Mutating a nanobody against a Burkholderiaceae plasmid fertility inhibition factor family protein

Target, a plasmid fertility inhibition factor family protein or one domain of it: MAGMKCFIGTRVTNGNANDAMFRVSTIVGDAFMCVSSSNYHNESRAVVEVDCAQFLALWLRETASVESDLKRRVRDTWLTNERFHLATEGFSLGSDDPVPLAEVSCEFPSMGQAMSITPVQVEPSTIVGDRPRVTILDGVIRTVWLASHAAECFPVECNIHEADVLQAFAGFPGGRWMTVSELLEH

Starting nanobody, numbered sequentially rather than by an antibody scheme: EVQLVESGGGLVQPGGSLRLSCAASGRTDSIKLLGWFRQAPGKGRELVASISVSQGTTYYPDSVEGRFTISRDNAKRMVYLQMNSLRAEDTAVYYCAAVVLDSSGERYPYWGQGTQVTVSS

Structure prediction before any mutation:
């Protein structure tokens, strides 16, 4: 598929609904993920195949220059989470029972959201509002699982009006986003 | 490095039109996204029109679809935003933006200084 790295096609599931299928390479083998047409004709949903490092930087953004601290925090905070084995079990089921995509938002911080957005006022290079913030609405543990198993690229789902921004700031280089509808037509 | 300079903002009555301009200079061949964002007081920046270099398409959110049009003049290195049927909720500072992918794989946004659009009501 031109512009998509992880997308491998569609399949019909129970009730004749199609799933868009993805294969994600990891250090423990391929992980399989999917998105379905559960919201018929919902043209507001898009899939972006993100570069893992860039995605994590937007999600865990506190300072622009501390990538190694971001990776350490992911490791120390979520890898010891007792629910982490649930992601391992989910991803162990193979292509017959693929894991749903994480659902994310990608928005620039609001000026009136002081409690949730505390700018790091160390230097001008960390100006709040220059870059979007990623929020994981659903799928934090599966995202951490992929990152901790060296996935370089993986798909996420977002609103269509956020897709250009998410692709530009975190999309896998040379890739493109597609709507869920477009993916299901294959 | 990309430099972006906006112009064309101002005061307009509801139902009116404005055309914003953005002059781009510097290294423009590495741009991955070129577009217009707006920011109203107390809110975050909101994409209102984009040209995706990688997909070759334009995009508009529902709030402005049919009213705003982005266009580009490559020879003059200009980006335009035609805004028609303006409403009070379109009042904001409008920013021209370019997102650049450098050789190390890092993404860098470049923003213009912003131009104020005020729709009086």
């Amino acid at each position: 598929m031109a512009g998509m790295k992880c997308f491998i096609g569609t399949r019909v599931t129970n009730g004749n609904a199609n799933d868009a299928m993805f294969r994600v390479s990891t250090i423990v083998g391929d992980a399989f993920m999917c998105v379905s047409s559960s919201n018929y004709h919902n043209e507001s949903r898009a899939v972006v195949e993100v570069d893992c490092a860039q995605f994590l930087a937007l999600w865990l953004r506190e300072t622009a220059s501390v990538e190694s601290d971001l990776k350490r925090r992911v490791r120390d905070t979520w890898l010891t989470n007792e629910r982490f084995h649930l992601a391992t079990e989910g991803f162990s089921l193979g292509s017959d029972d693929p894991v749903p995509l994480a659902e994310v938002s990608c928005e620039f911080p609001s000026m009136g959201q002081a409690m949730s957005i505390t700018p790091v006022q160390v230097e001008p290079s960390t100006i709040v509002g220059d870059r979007p913030r990623v929020t994981i609405l659903d799928g934090v543990i599966r995202t951490v699982w992929l990152a901790s198993h060296a996935a370089e690229c993986f798909p996420v789902e977002c609103n269509i009006h956020e897709a250009d921004v998410l692709q530009a700031f975190a999309g896998f280089p040379g890739g493109r986003w597609m709507t869920v509808s477009e993916l299901l037509e294959h | 490095e990309v430099q972006l300079v906006e112009s064309g903002g101002g005061l307009v009555q509801p139902g009116g039109s404005l055309r914003l301009s953005c002059a781009a200079s510097g290294r423009t061949d590495s741009i991955k996204l070129l577009g217009w964002f707006r920011q109203a007081p107390g809110k975050g920046r909101e994409l209102v029109a984009s040209i995706s270099v990688s997909q070759g398409t334009t995009y508009y959110p529902d709030s402005v679809e049919g009213r705003f049009t982005i266009s580009r003049d490559n020879a003059k290195r200009m980006v335009y935003l035609q805004m028609n049927s303006l409403r009070a909720e379109d009042t904001a500072v409008y920013y021209c933006a370019a997102v650049v992918l450098d050789s190390s794989g890092e993404r860098y946004p470049y923003w213009g200084q912003g131009t104020q659009v005020t729709v009086s009501s």

Every structure and outcome here reflects a computed view of the interface, not a laboratory measurement.

Round 1. Problem: Is the P109H variant's predicted binding stronger or weaker? Solution: Much weaker. Pro109, in the binder's CDR3 loop, rests against target Asp130, Arg131 and Phe169. With histidine there, the nanobody has no reliable placement. A rigid, polar ring probably fits poorly beside Phe169. The starting design remains the baseline.

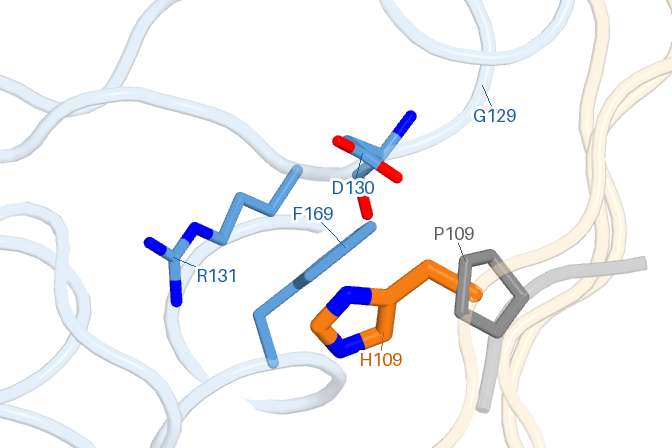
P109H with target Asp130, Arg131 and Phe169, showing the old side chain in gray, the new one in orange and target residues in blue. The close-ups each come from a single predicted structure, whose polar contacts are dashed; the discussion ignores those that don't recur across predictions.

Round 2. Problem: Is the S54R variant likely to gain or lose affinity? Solution: It is predicted to lose a great deal. Binder Ser54, in CDR2, only grazes target Gly175, yet arginine leaves the docking uncertain. So faint a contact does not explain the loss.

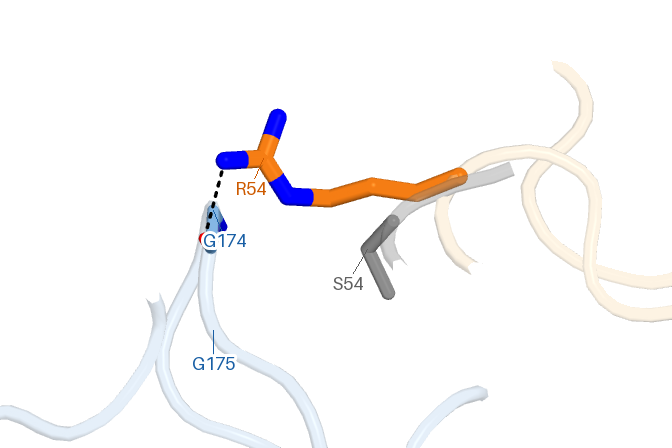
S54R with target Gly174 and Gly175.

Round 3. Problem: Could you say whether R107Q is likely to hurt the interaction? Solution: Yes, it is predicted to hurt. Binder Arg107, in CDR3, lies against target Phe169 and hydrogen-bonds to the backbone of Ala168 and Gly171, while its own backbone bonds to target Arg131. Glutamine keeps much of this, trading the Ala168 bond for one to Ala170, but binder Phe37 loses touch with target Val165. Arginine's positive charge may better suit the backbone carbonyls at this helix end.

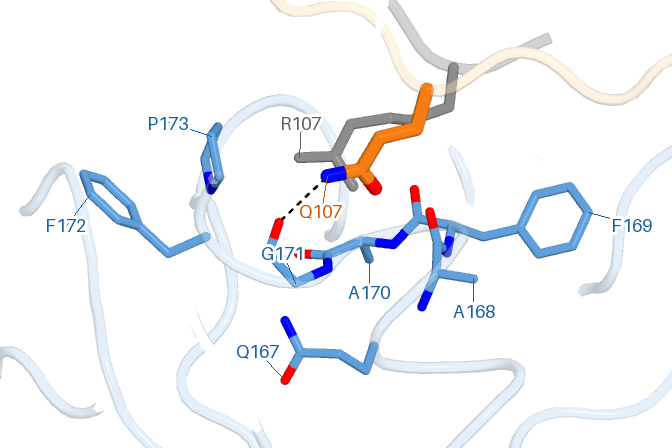
R107Q with target Ala168, Phe169, Ala170 and Gly171.

Round 4. Problem: Is predicted binding impaired by S50E? Solution: Yes, severely. Binder Ser50, in CDR2, hydrogen-bonds to target Asp164, whereas the glutamate variant finds no convincing position. The likely cause is a longer, negative side chain next to another carboxylate.

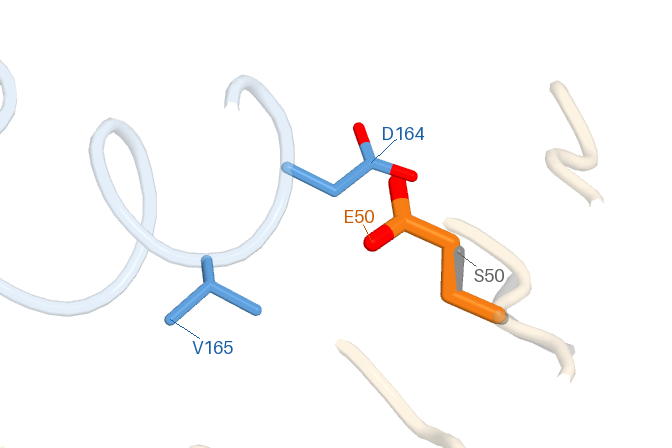
S50E laid onto the baseline pose, with target Asp164 and Val165.

Round 5. Problem: Verdict on R107K? Solution: Highly detrimental in the prediction. Lysine keeps the charge of binder Arg107, but the complex can no longer be placed with confidence. Charge alone therefore seems insufficient. Arginine's flat, branched tip can reach several backbone oxygens in a way lysine's single amine may not reproduce.

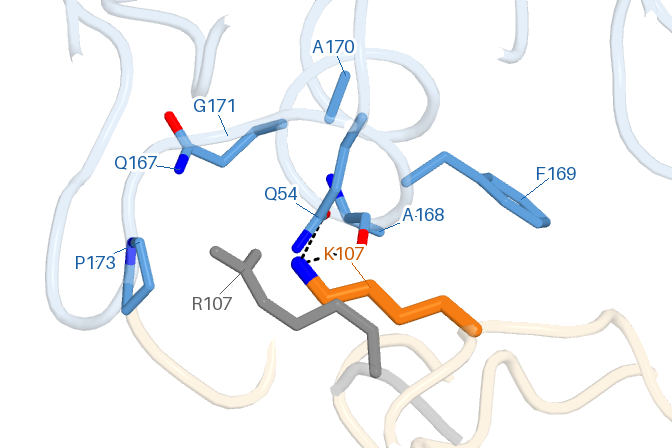
R107K with target Gln54, Ala168, Phe169 and Gly171.

Round 6. Problem: Which word fits the E106R variant's modelled binding, stronger or weaker? Solution: Stronger. Binder Glu106, in CDR3, hardly meets target Gln54, while arginine reaches the backbone of target Thr63 and forms a hydrogen bond. A long hydrogen-bond donor may help here, as may removing the negative charge. E106R joins the baseline.

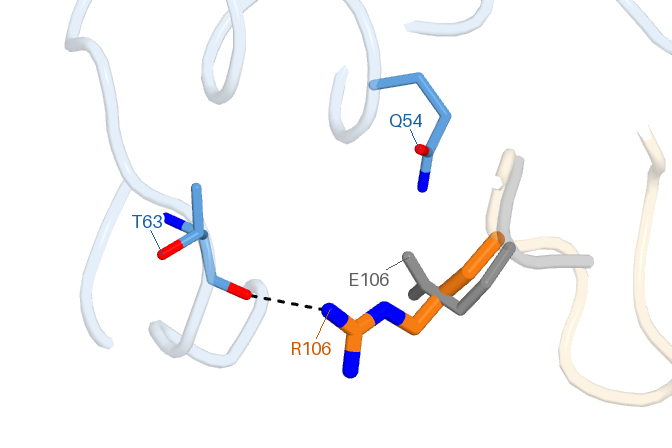
E106R with target Gln54 and Thr63.

Round 7. Problem: Should the G105E variant gain or lose affinity? Solution: A large loss is expected. Binder Gly105, in CDR3, just brushes target Gln54. Glutamate picks up a contact with target Pro173, but binder Pro109 comes away from target Arg131. The loop may depend on glycine's small size or flexibility.

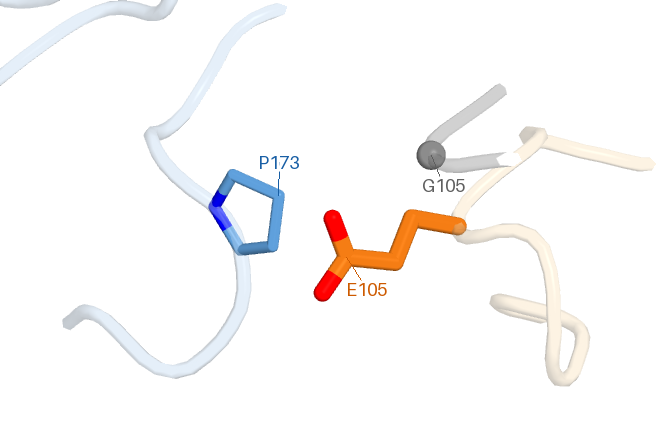
G105E with target Pro173.

Round 8. Problem: Is P109M likely to hurt the interaction? Solution: No, it is predicted to help. In this baseline, binder Pro109 touches target Arg131 and Phe169. Methionine instead settles against Phe108, Asp130 and Phe169, and its flexible, nonpolar chain plausibly suits the two aromatic rings better than proline or histidine does. The nanobody also shifts. Binder Leu33 gains contact with target Val165, and binder Gln55 and Thr57 gain hydrogen bonds to target Trp177 and Asp164, respectively. In exchange, binder Phe37, Arg45 and Ser50 lose their respective contacts with target Val165, Phe108 and Asp164. The baseline now carries E106R and P109M.

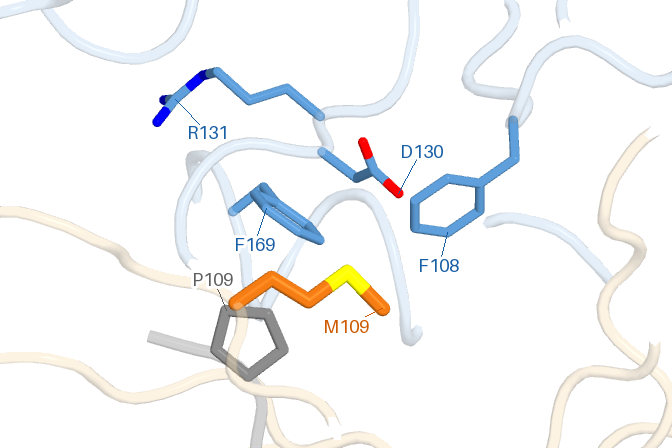
P109M with target Phe108, Asp130, Arg131 and Phe169.

Round 9. Problem: Is modelled binding impaired by T57K? Solution: Yes, greatly. Binder Thr57, in CDR2, hydrogen-bonds to target Asp164 and leans on Trp177. Lysine gives up both contacts and brings its positive charge near target Arg176, which probably repels it. As the nanobody moves, its Ser50 and Tyr59 gain contacts, but its Gln55 loses both hydrogen bonds to target Trp177 and its Phe37 leaves target Phe108.

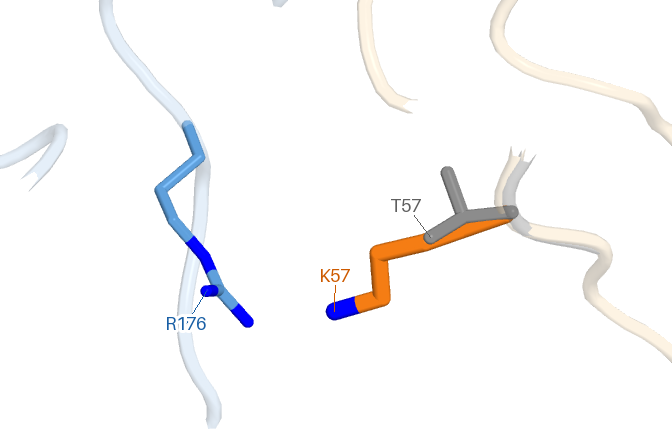
T57K with target Arg176, the baseline binder laid onto the variant's pose.

Round 10. Problem: Verdict on R107Y? Solution: Predicted to be very detrimental. Binder Arg107 now lies against target Gln54, Phe169 and Ala170 and bonds to the backbone of Ala168, Phe169 and Gly171. Tyrosine yields no dependable arrangement, presumably because a stiff ring with one hydroxyl cannot supply that network.

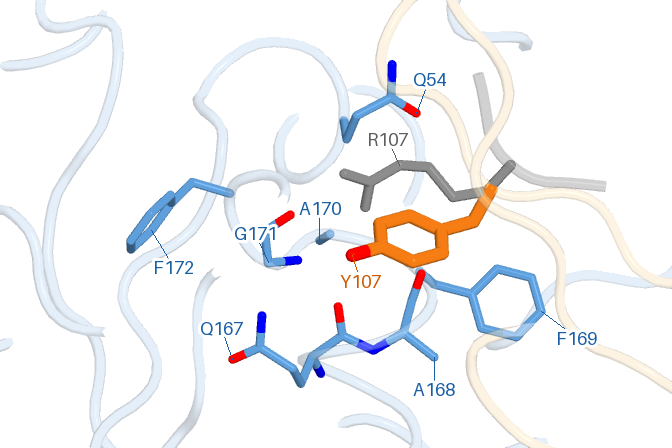
R107Y laid onto the baseline pose, with target Gln54, Ala168, Phe169 and Gly171.

Round 11. Problem: Is the R106S variant's predicted binding stronger or weaker? Solution: Neither; about equal. In this baseline, binder Arg106 no longer holds a lasting target contact, and serine makes none either. Binder Arg107 loses its contact with target Gln54 at little apparent cost. The gain in round 6 may owe more to removing glutamate than to adding arginine, though the changed pose leaves this uncertain. The baseline keeps Arg106.

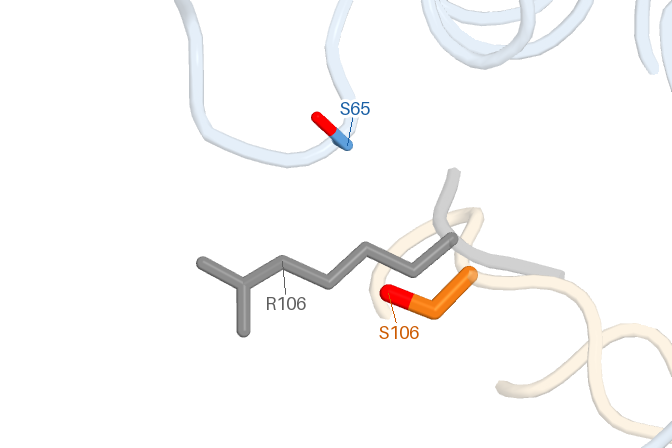
R106S with target Ser65.

Round 12. Problem: Is the K32W variant likely to gain or lose affinity? Solution: It is predicted to lose heavily. Binder Lys32, in CDR1, scarcely reaches target Ala168, while tryptophan presses against both Ala168 and Pro173. The added packing offers no explanation for the loss.

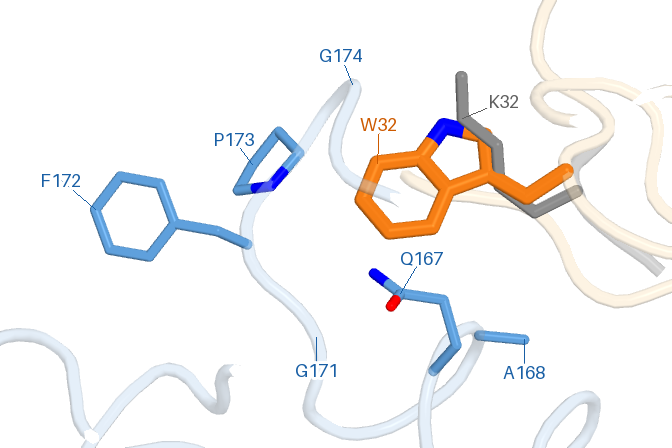
K32W with target Ala168 and Pro173.

Round 13. Problem: Could you say whether V99T is likely to hurt the interaction? Solution: Yes, the predicted harm is large. Binder Val99, in CDR3, sits against target Ala168 and Phe169. Threonine touches the same pair, though the nanobody shifts. The two side chains are similar in shape, so the cost probably comes from putting a hydroxyl on a nonpolar patch.

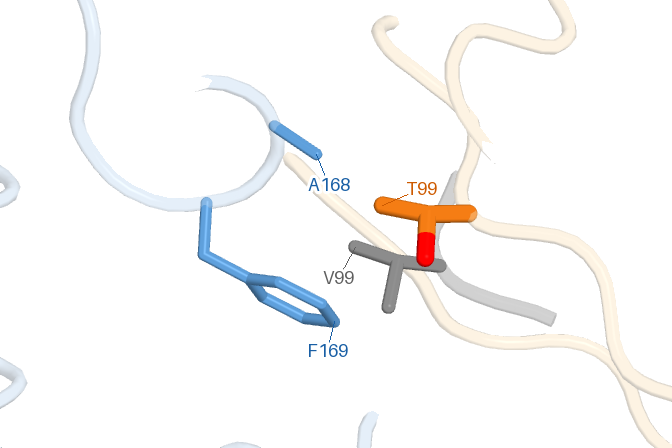
V99T with target Ala168 and Phe169.

Round 14. Problem: Is predicted binding impaired by T57D? Solution: Yes, sharply. Where binder Thr57 bonds to target Asp164 and touches Trp177, aspartate leaves no trustworthy docking. Repulsion from Asp164 is a plausible cause. Together with round 9, this suggests that a site near both target Asp164 and Arg176 prefers a neutral residue.

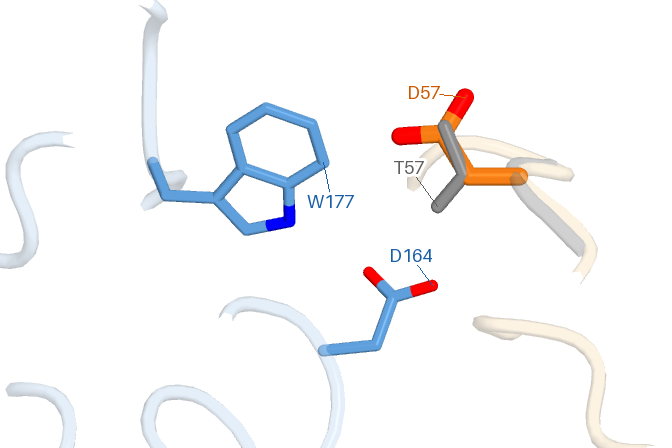
T57D laid onto the baseline pose, with target Asp164 and Trp177.

Round 15. Problem: Verdict on Y59H? Solution: Neutral in the prediction. Binder Tyr59, in CDR2, rests on target His161. Histidine keeps that contact and adds a hydrogen bond to its backbone, but the pose shifts and binder Arg107 loses its bond to target Ala168. The changes may offset each other, and the baseline keeps Tyr59.

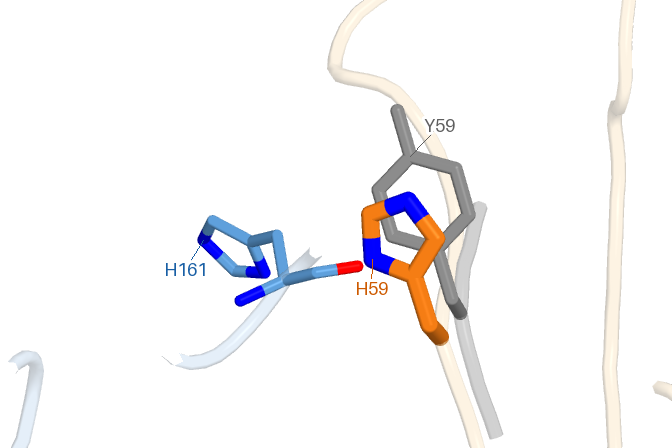
Y59H with target His161.

The best design carries E106R and P109M, has a confidently modelled interface and is predicted to bind far better than the start: EVQLVESGGGLVQPGGSLRLSCAASGRTDSIKLLGWFRQAPGKGRELVASISVSQGTTYYPDSVEGRFTISRDNAKRMVYLQMNSLRAEDTAVYYCAAVVLDSSGRRYMYWGQGTQVTVSS

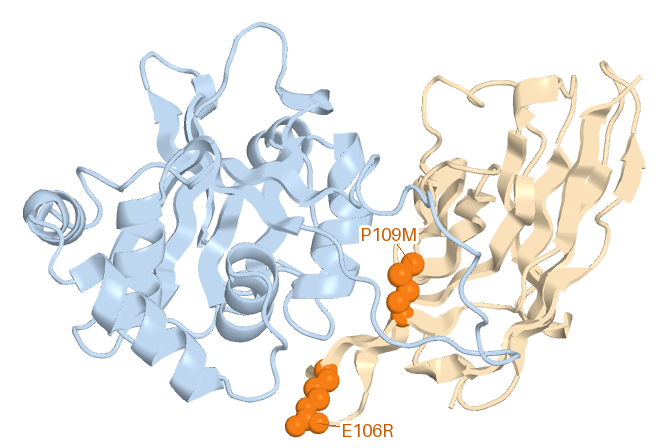
The final complex, with the target in pale blue, the binder in pale orange and binder Arg106 and Met109 as orange spheres.

The predictions favor a binder that covers the target helix around Asp164 to Phe169 and reaches the neighboring loops. In CDR3, they favor arginine at 107 to bond with the backbone at the helix end, nonpolar valine at 99 against target Ala168 and Phe169, and methionine at 109 against target Phe108 and Phe169. In CDR2, they favor small, neutral, polar residues at 50 and 57 near target Asp164, with binder Gln55 bonding to target Trp177. There is more freedom at binder 59, which accepts tyrosine or histidine, and at 106, which accepts arginine or serine.

The predictions argue against glutamate at binder 50, 105 or 106, either charge at 57, threonine at 99, histidine at 109, and glutamine, lysine or tyrosine at 107. They also caution against treating light contact as spare room, since the larger side chains tried at binder 32, 54 and 105 all fare far worse.